Engineer: The target is a bacterial transcriptional regulator DIP2311-like C-terminal domain-containing protein.

Target sequence: MAKVQLNERQLKVIKRMLQTDIKGFEGGISAKKYMSITSTSKATATRDLQHMFAIKALKQIGSGRSVRYELNL

Starting nanobody, numbered sequentially along the chain: QVQLVESGGGLVQAGGSLRLSCAASGSFSNILLTGWYRQAPGKQREVVATSFPGDLKSYADSVKGRFTISRDNDKNTVDLQMNNLKPEDTADYYCRAVVISSRPSGDDYWGQGTQVTVSS

This is the structural model for those sequences.
């Protein structure tokens, strides 16, 4: 299995989430907020978030349009 | 199967230092994140320090400047250096590791804990 690598966008967002209180960014992070922090497209934001969820760096809260992610703490 | 074993706890006077170590056994090279948590009697377990990929670290406000989390990838250990200890740091300390897995349920590991007692 290849080593797990997080890209610069993903690390920036994790750093931002860690700078808030123990529950992460106020109820989790959405794709829209990810886009705002990283200045990337919705497609890229969705892919980045899904990757972090798949590798268990994040856990998912809610579903559909309400989907958000928080750090797996 | 992964097992985490803490060591380094004990009794220390206020102002003293301890170094906790968490050794991982078993066949894994893909630790995503590690952390130290503590639980004082009658209180909820709280996060003390977390280490994420890219050397990103986070600390509880109550321990910032006094505690340092570090990772030794060669030895597969994560350590917590605790300096200037206070009686309120008295707790059971637990090591945690999240390991990359293709399985939804098999990724979160905890040690059995090591007791730290800080006397005045």

Analyst: These structures and binding effects, however plausible, are computed rather than measured.

Engineer: Does the swap F52→V, in the binder's CDR2, weaken or strengthen its grip?

Analyst: It weakens the predicted grip. Valine removes an aromatic ring, but neither version settles into a reliable pose, so contacts cannot explain the loss. The starting design remains our template, the best so far.

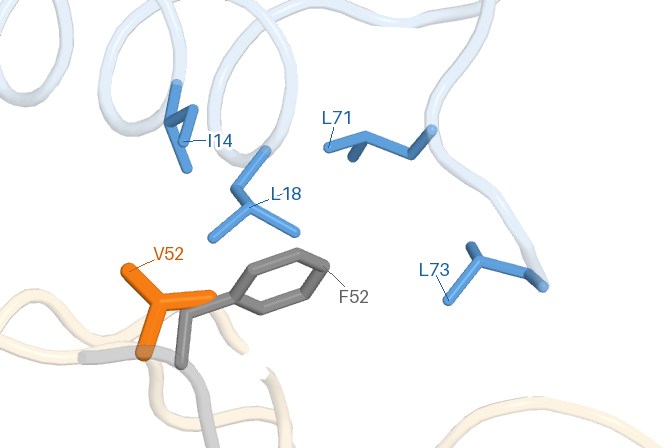
F52→V near target I14, L18, L71 and L73, with the old side chain gray, the new one orange and target residues blue. Dashes in these pictures mark polar contacts in a single prediction; the description keeps to bonds found in a majority of the models.

Engineer: What's the verdict on P53→R, L56→H and S58→A, all in CDR2?

Analyst: Unfavorable: weaker predicted binding. The loop becomes more polar and loses a rigid proline, but its placement on the target stays uncertain.

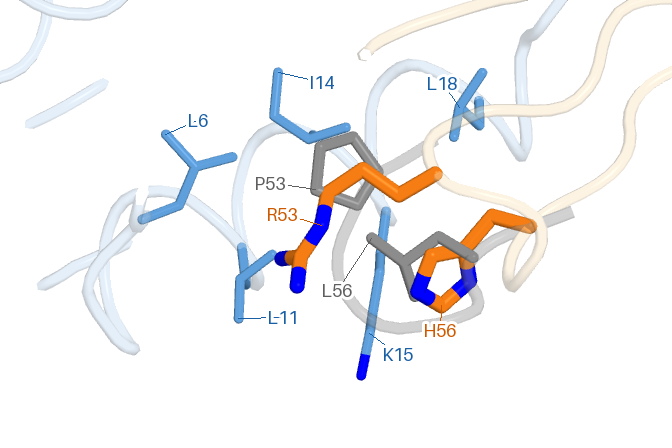
L56→H and P53→R near target L6, L11, I14, K15 and L18.

Engineer: Do L32→I in CDR1, L56→V in CDR2 and S101→D in CDR3 reduce affinity?

Analyst: No, predicted affinity stays about level. There is still no trustworthy pose, so this says little about those positions. The template stays.

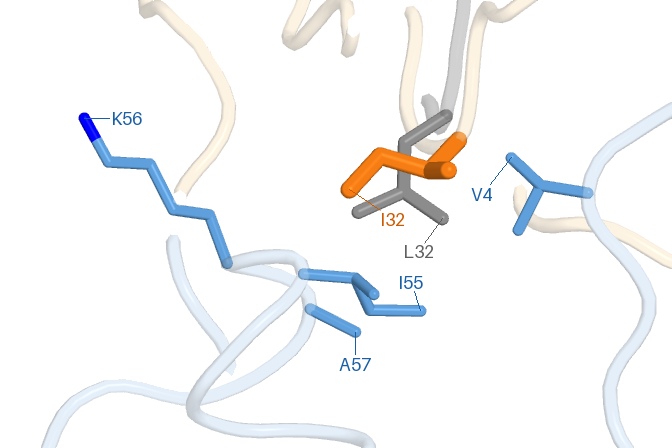
L32→I near target V4, I55, K56 and A57.

Engineer: Would a variant with N30→L in CDR1, plus T50→E and P53→G in CDR2, outcompete the template?

Analyst: No, it is predicted to lose. With the binding mode unresolved, I cannot single out the added leucine, the new charge or the looser backbone.

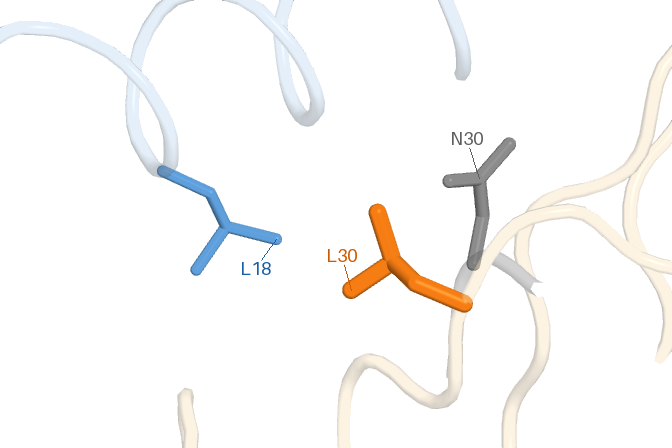
N30→L near target L18, with the old binder overlaid on the new pose.

Engineer: Do P104→N and G106→A in CDR3 loosen or tighten the grip?

Analyst: They tighten it greatly in the prediction, and a defined pose appears. Binder A106 rests against target I55 and K56, while N104 brushes target H51, A54 and I55. Removing proline and replacing flexible glycine may give the loop a shape that suits this helix end, though the credit is joint. Both swaps enter the template.

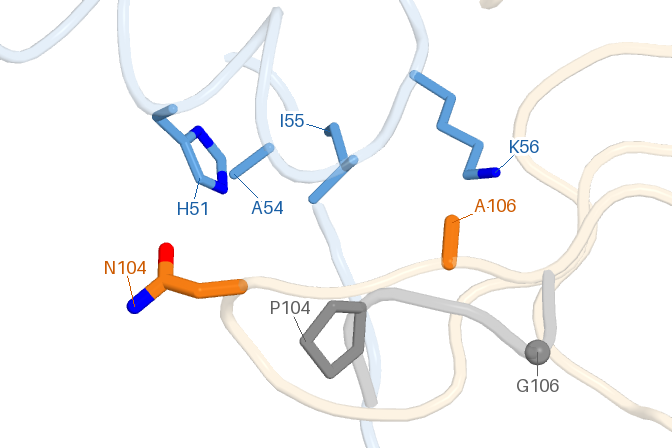
G106→A and P104→N with target H51, A54, I55 and K56, the old binder overlaid on the new pose.

Engineer: What's the verdict on L33→S, L56→I and S102→D, one in each CDR?

Analyst: Unfavorable: weaker modelled binding. S33 gives up leucine's light contacts, and D102 still only grazes target V4. Position 56 shifts from target I14, K15 and L18 to L11 and K15. Despite gains elsewhere, binder F52 leaves target L71, P53 leaves target L6, and R96 loses its hydrogen bond to target N72. Poorer hydrophobic fit is a plausible cause.

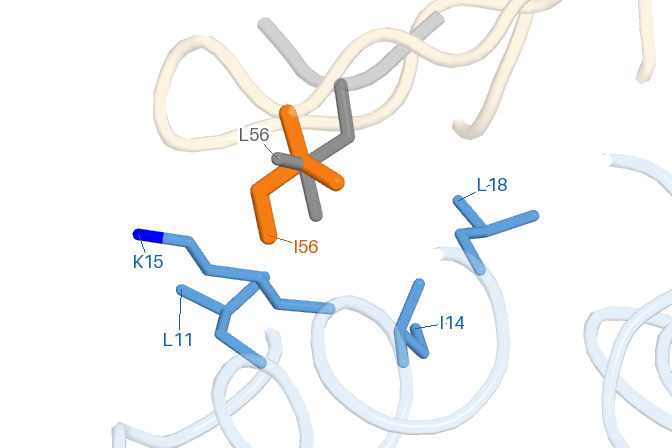
L56→I with target L11, I14, K15 and L18.

Engineer: Does I100→V in CDR3 reduce affinity?

Analyst: No, computed affinity is essentially unchanged. The shorter side chain keeps target V4 and lets go of I55, suggesting that contact is dispensable here. The template keeps isoleucine.

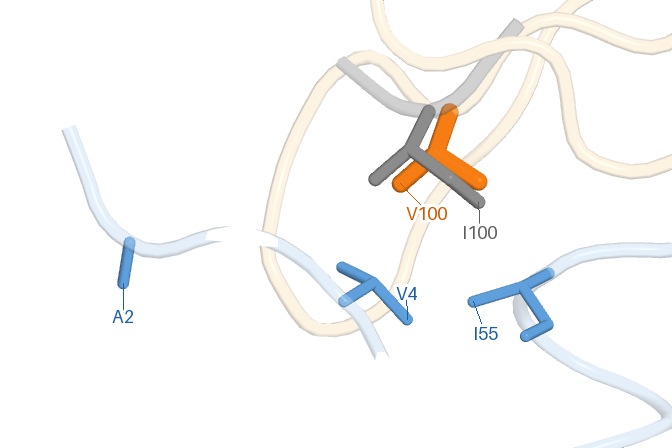
I100→V with target A2, V4 and I55.

Engineer: Would L32→D, F52→Y and L56→Y together outcompete the template?

Analyst: No, they are predicted to lose badly. Binder L32 lies against target I55 and A57, whereas aspartate only skims V4 and I55. Y52 keeps target L18, L71 and L73 but loses I14, and Y56 retains leucine's partners. Putting a charge and hydroxyls against this greasy surface probably costs, though the swaps are not separated.

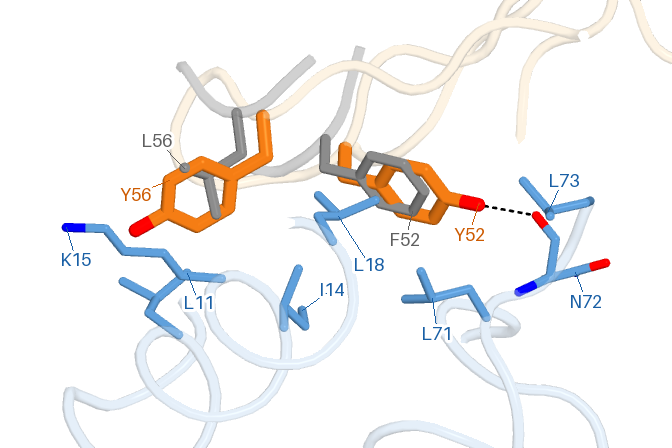
F52→Y and L56→Y with target L11, I14, K15, L18, L71 and L73.

Engineer: Do I31→V in CDR1, S58→G in CDR2 and I100→V weaken or strengthen the grip?

Analyst: They strengthen the predicted grip greatly, and all join the template. V31 now grazes target V4, G58 stays lightly on target L18, and V100 touches target V4 and I55. Binder L56 trades target L18 for L11, and A106 gains a backbone hydrogen bond to target K56, while R96's bond drops out of this model. Since I100→V alone is neutral, the other swaps or the combination probably matter, perhaps by letting the loops settle.

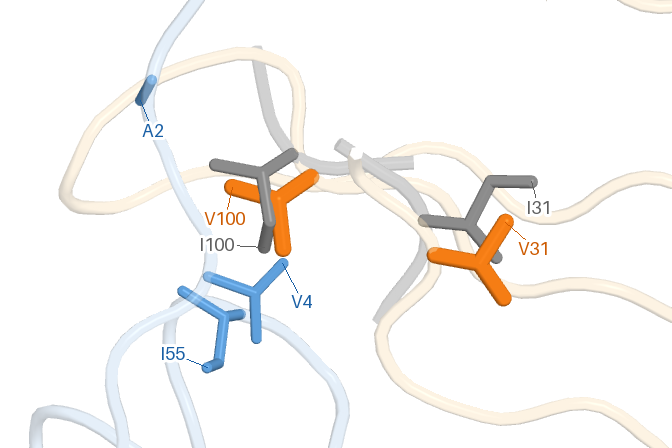
I100→V and I31→V with target A2, V4 and I55.

Engineer: What's the verdict on V98→I, S102→G and N104→Y in CDR3?

Analyst: Indifferent: no real predicted change, so the template stays. I98 presses more firmly on target K56, G102 picks up a glancing contact with target I55, and Y104 leans on target H51 and A54, which asparagine only brushes. More contact here brings no net benefit.

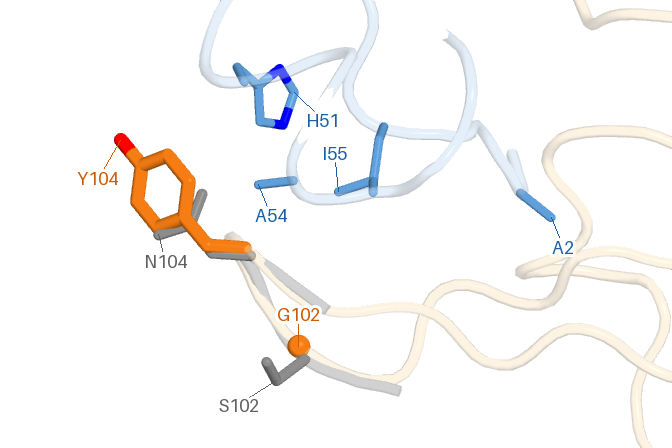
N104→Y and S102→G with target A2, H51, A54 and I55.

Engineer: Does K57→V in CDR2 reduce affinity?

Analyst: No, predicted affinity holds. Either side chain just grazes target L18, suggesting a peripheral position. A close approach between the like charges of binder D61 and target D21 disappears, without evident gain. We keep lysine.

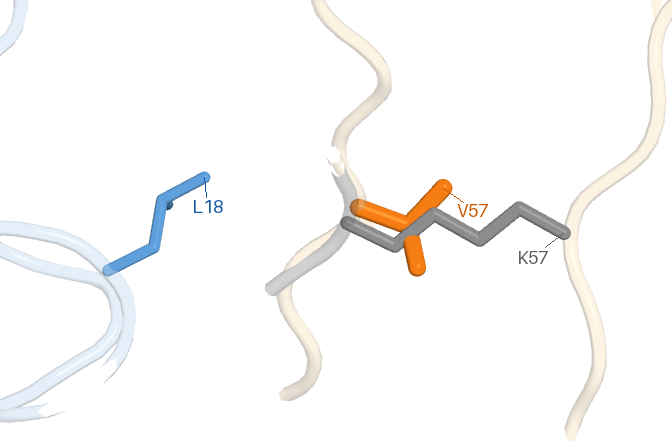
K57→V with target L18.

Engineer: Would L32→F, with R96→G and N104→L in CDR3, outcompete the template?

Analyst: No, it is expected to lose heavily. F32 meets the same target L6, I55 and A57 as leucine, and L104 keeps only a light touch on target A54. Glycine removes R96's hydrogen bond to the target N72 backbone, present in this round's template model. The lost bond or the bulkier ring may outweigh the gains, which include a salt bridge from binder D108 to target K56.

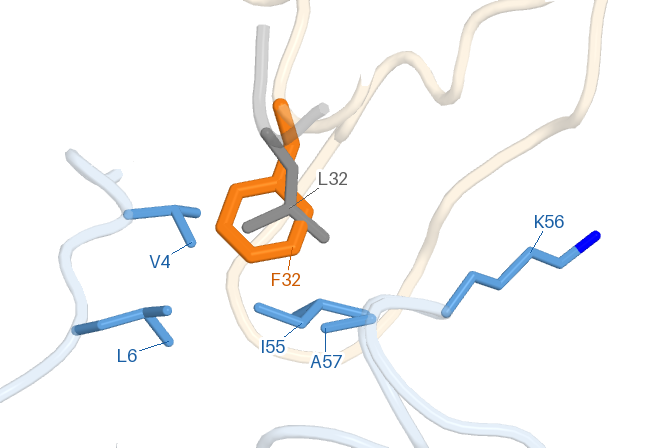
L32→F with target V4, L6, I55, K56 and A57.

Engineer: Do L33→I, L56→P and R96→M loosen or tighten the grip?

Analyst: They loosen it sharply in the prediction. I33 gains target A57, but P56 no longer reaches target L11, and binder F52 slips off target L73. Methionine cannot replace arginine's hydrogen bond. Both variants lacking R96 fare badly, which hints at its value without isolating it.

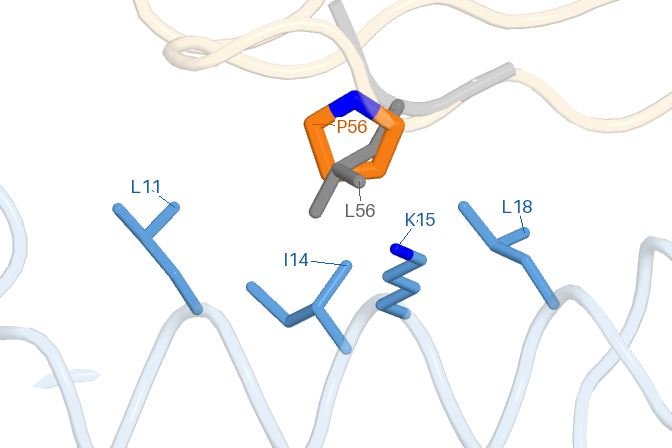
L56→P with target L11, I14, K15 and L18.

Engineer: What's the verdict on L33→M in CDR1?

Analyst: Favorable: stronger predicted binding. Leucine only skims target K56 and N72, whereas methionine settles against target L73. Its longer, flexible chain probably reaches that hydrophobic residue more easily. The gain belongs to this swap alone, and it enters the template.

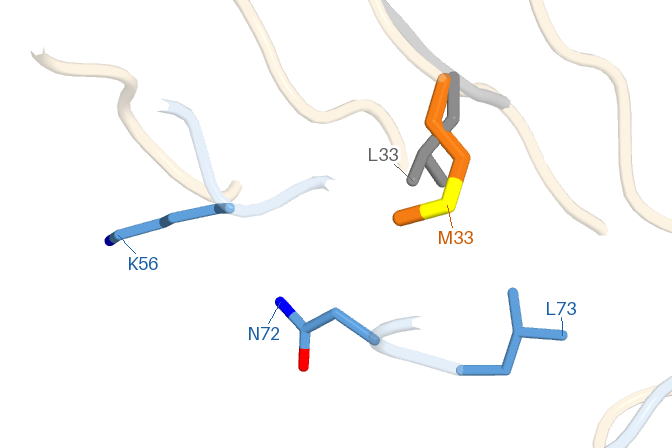
L33→M with target K56, N72 and L73.

Engineer: Do M33→L, K57→T and N104→P reduce affinity?

Analyst: Yes, they reduce predicted affinity. Restoring leucine forfeits the contact with target L73, a likely cost given the previous round. T57 still grazes target L18, and P104 sits on target A54. Binder L32 also loses target L6, and R103 loses its backbone hydrogen bond to target H51.

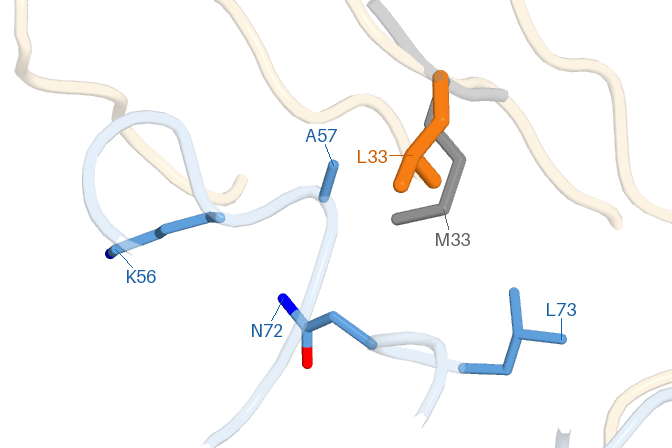
M33→L with target K56, A57, N72 and L73.

Engineer: Would V31→T, L32→I and S102→P outcompete the template?

Analyst: Plausibly not; they look evenly matched in the prediction, so the template stays. I32 keeps target V4, L6, I55 and A57, suggesting that a similarly sized aliphatic chain fits. T31 grazes target V4 as valine does, and position 102 stays clear of the target. Binder R103's hydrogen bond goes without a clear penalty.

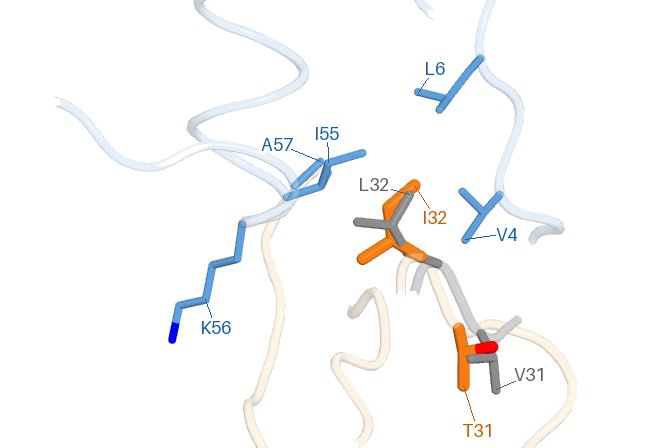
L32→I and V31→T with target V4, L6, I55, K56 and A57.

Engineer: Do P53→E, V100→I and A106→G weaken or strengthen the grip?

Analyst: They weaken the modelled grip. Glutamate replaces proline's snug contact with target L6 by glancing ones nearby. I100 moves from target V4 to Q5 and I55, and binder L32 also loses V4. G106 keeps the backbone bond to target K56 but has no methyl to rest on I55 and K56. Thinner nonpolar packing may explain the drop.

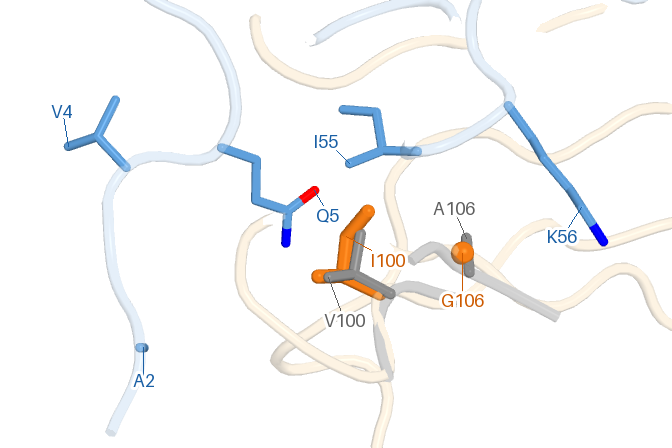
A106→G and V100→I with target A2, V4, Q5, I55 and K56.

Engineer: What's the verdict on L32→Y alone?

Analyst: Strongly unfavorable: much weaker predicted binding. Tyrosine keeps leucine's partners and adds target I14, yet binder T50 and F52 both lose target L73. The ring probably crowds the site and displaces CDR2. That fits the poor showing of the F32 variant and the tolerance of isoleucine.

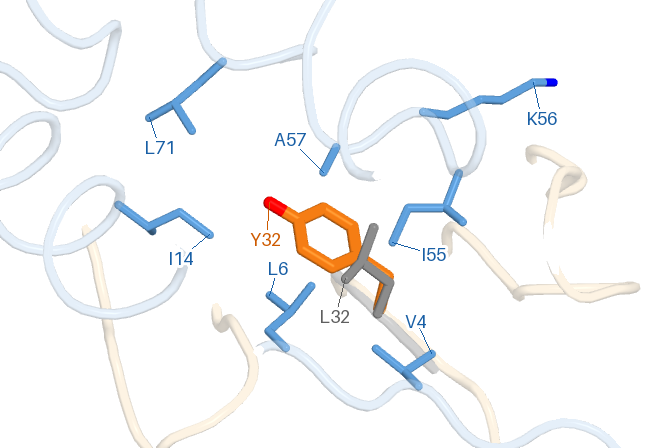
L32→Y with target V4, L6, I14, I55, A57 and L71.

Engineer: Do G58→F and Y59→K in CDR2, with S102→D, reduce affinity?

Analyst: Yes, predicted affinity falls steeply. F58 pushes against target L18 and L73, far more contact than glycine makes. K59 loses tyrosine's light touch on target I22, and D102 grazes target A2. Binder M33 and L56 gain contacts, but V47, T50 and L56 lose target I22, L73 and L11 respectively. The added bulk may unseat its neighbors, though it is not tested alone.

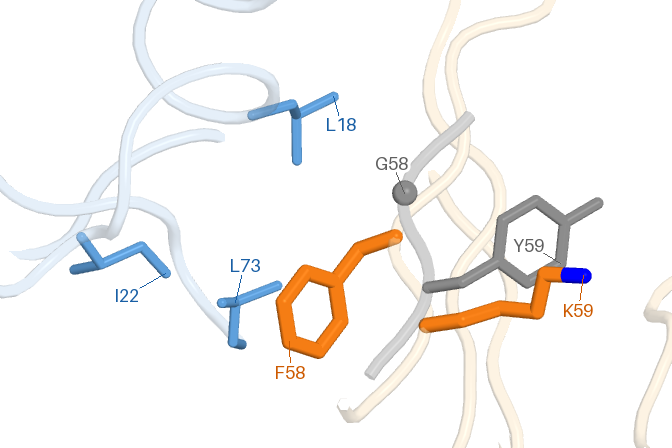
G58→F and Y59→K with target L18, I22 and L73.

Engineer: Which design comes out best overall?

Analyst: The template carrying I31→V, L33→M, S58→G, I100→V, P104→N and G106→A. It is predicted to bind far better than the start, with a confidently modelled interface.

Final sequence: QVQLVESGGGLVQAGGSLRLSCAASGSFSNVLMTGWYRQAPGKQREVVATSFPGDLKGYADSVKGRFTISRDNDKNTVDLQMNNLKPEDTADYYCRAVVVSSRNSADDYWGQGTQVTVSS

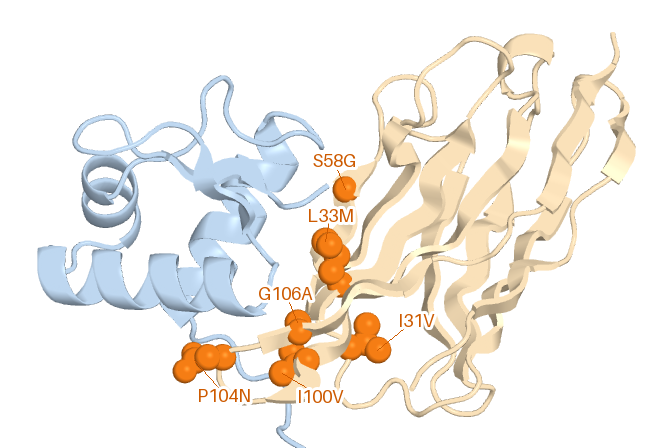
The final complex, with the target pale blue, the binder pale orange and side chains that differ from the start as orange spheres.

Engineer: What does this target want from a binder?

Analyst: The predictions favor closely fitted hydrophobic side chains. In CDR1, that means leucine or isoleucine at 32 against target V4, L6, I55 and A57, and methionine at 33 reaching target L73. In CDR2, F52 covers target I14, L18, L71 and L73, P53 meets target L6, and L56 lies along target L11, I14 and K15. Binder T50 and framework residues Y37 and V47 complete the cover over target I22 and L73.

In CDR3, they favor a modest aliphatic residue at 100 near target V4, and N104 paired with A106, whose methyl and backbone engage target I55 and K56. Binder R96 is worth keeping for its hydrogen bond to the target N72 backbone.

The clearest thing to avoid is tyrosine at 32. Combined swaps also caution against phenylalanine there, charges at 32 or 53, and bulk at 58. Extra contact is a poor trade when it displaces the neighbors already holding the target.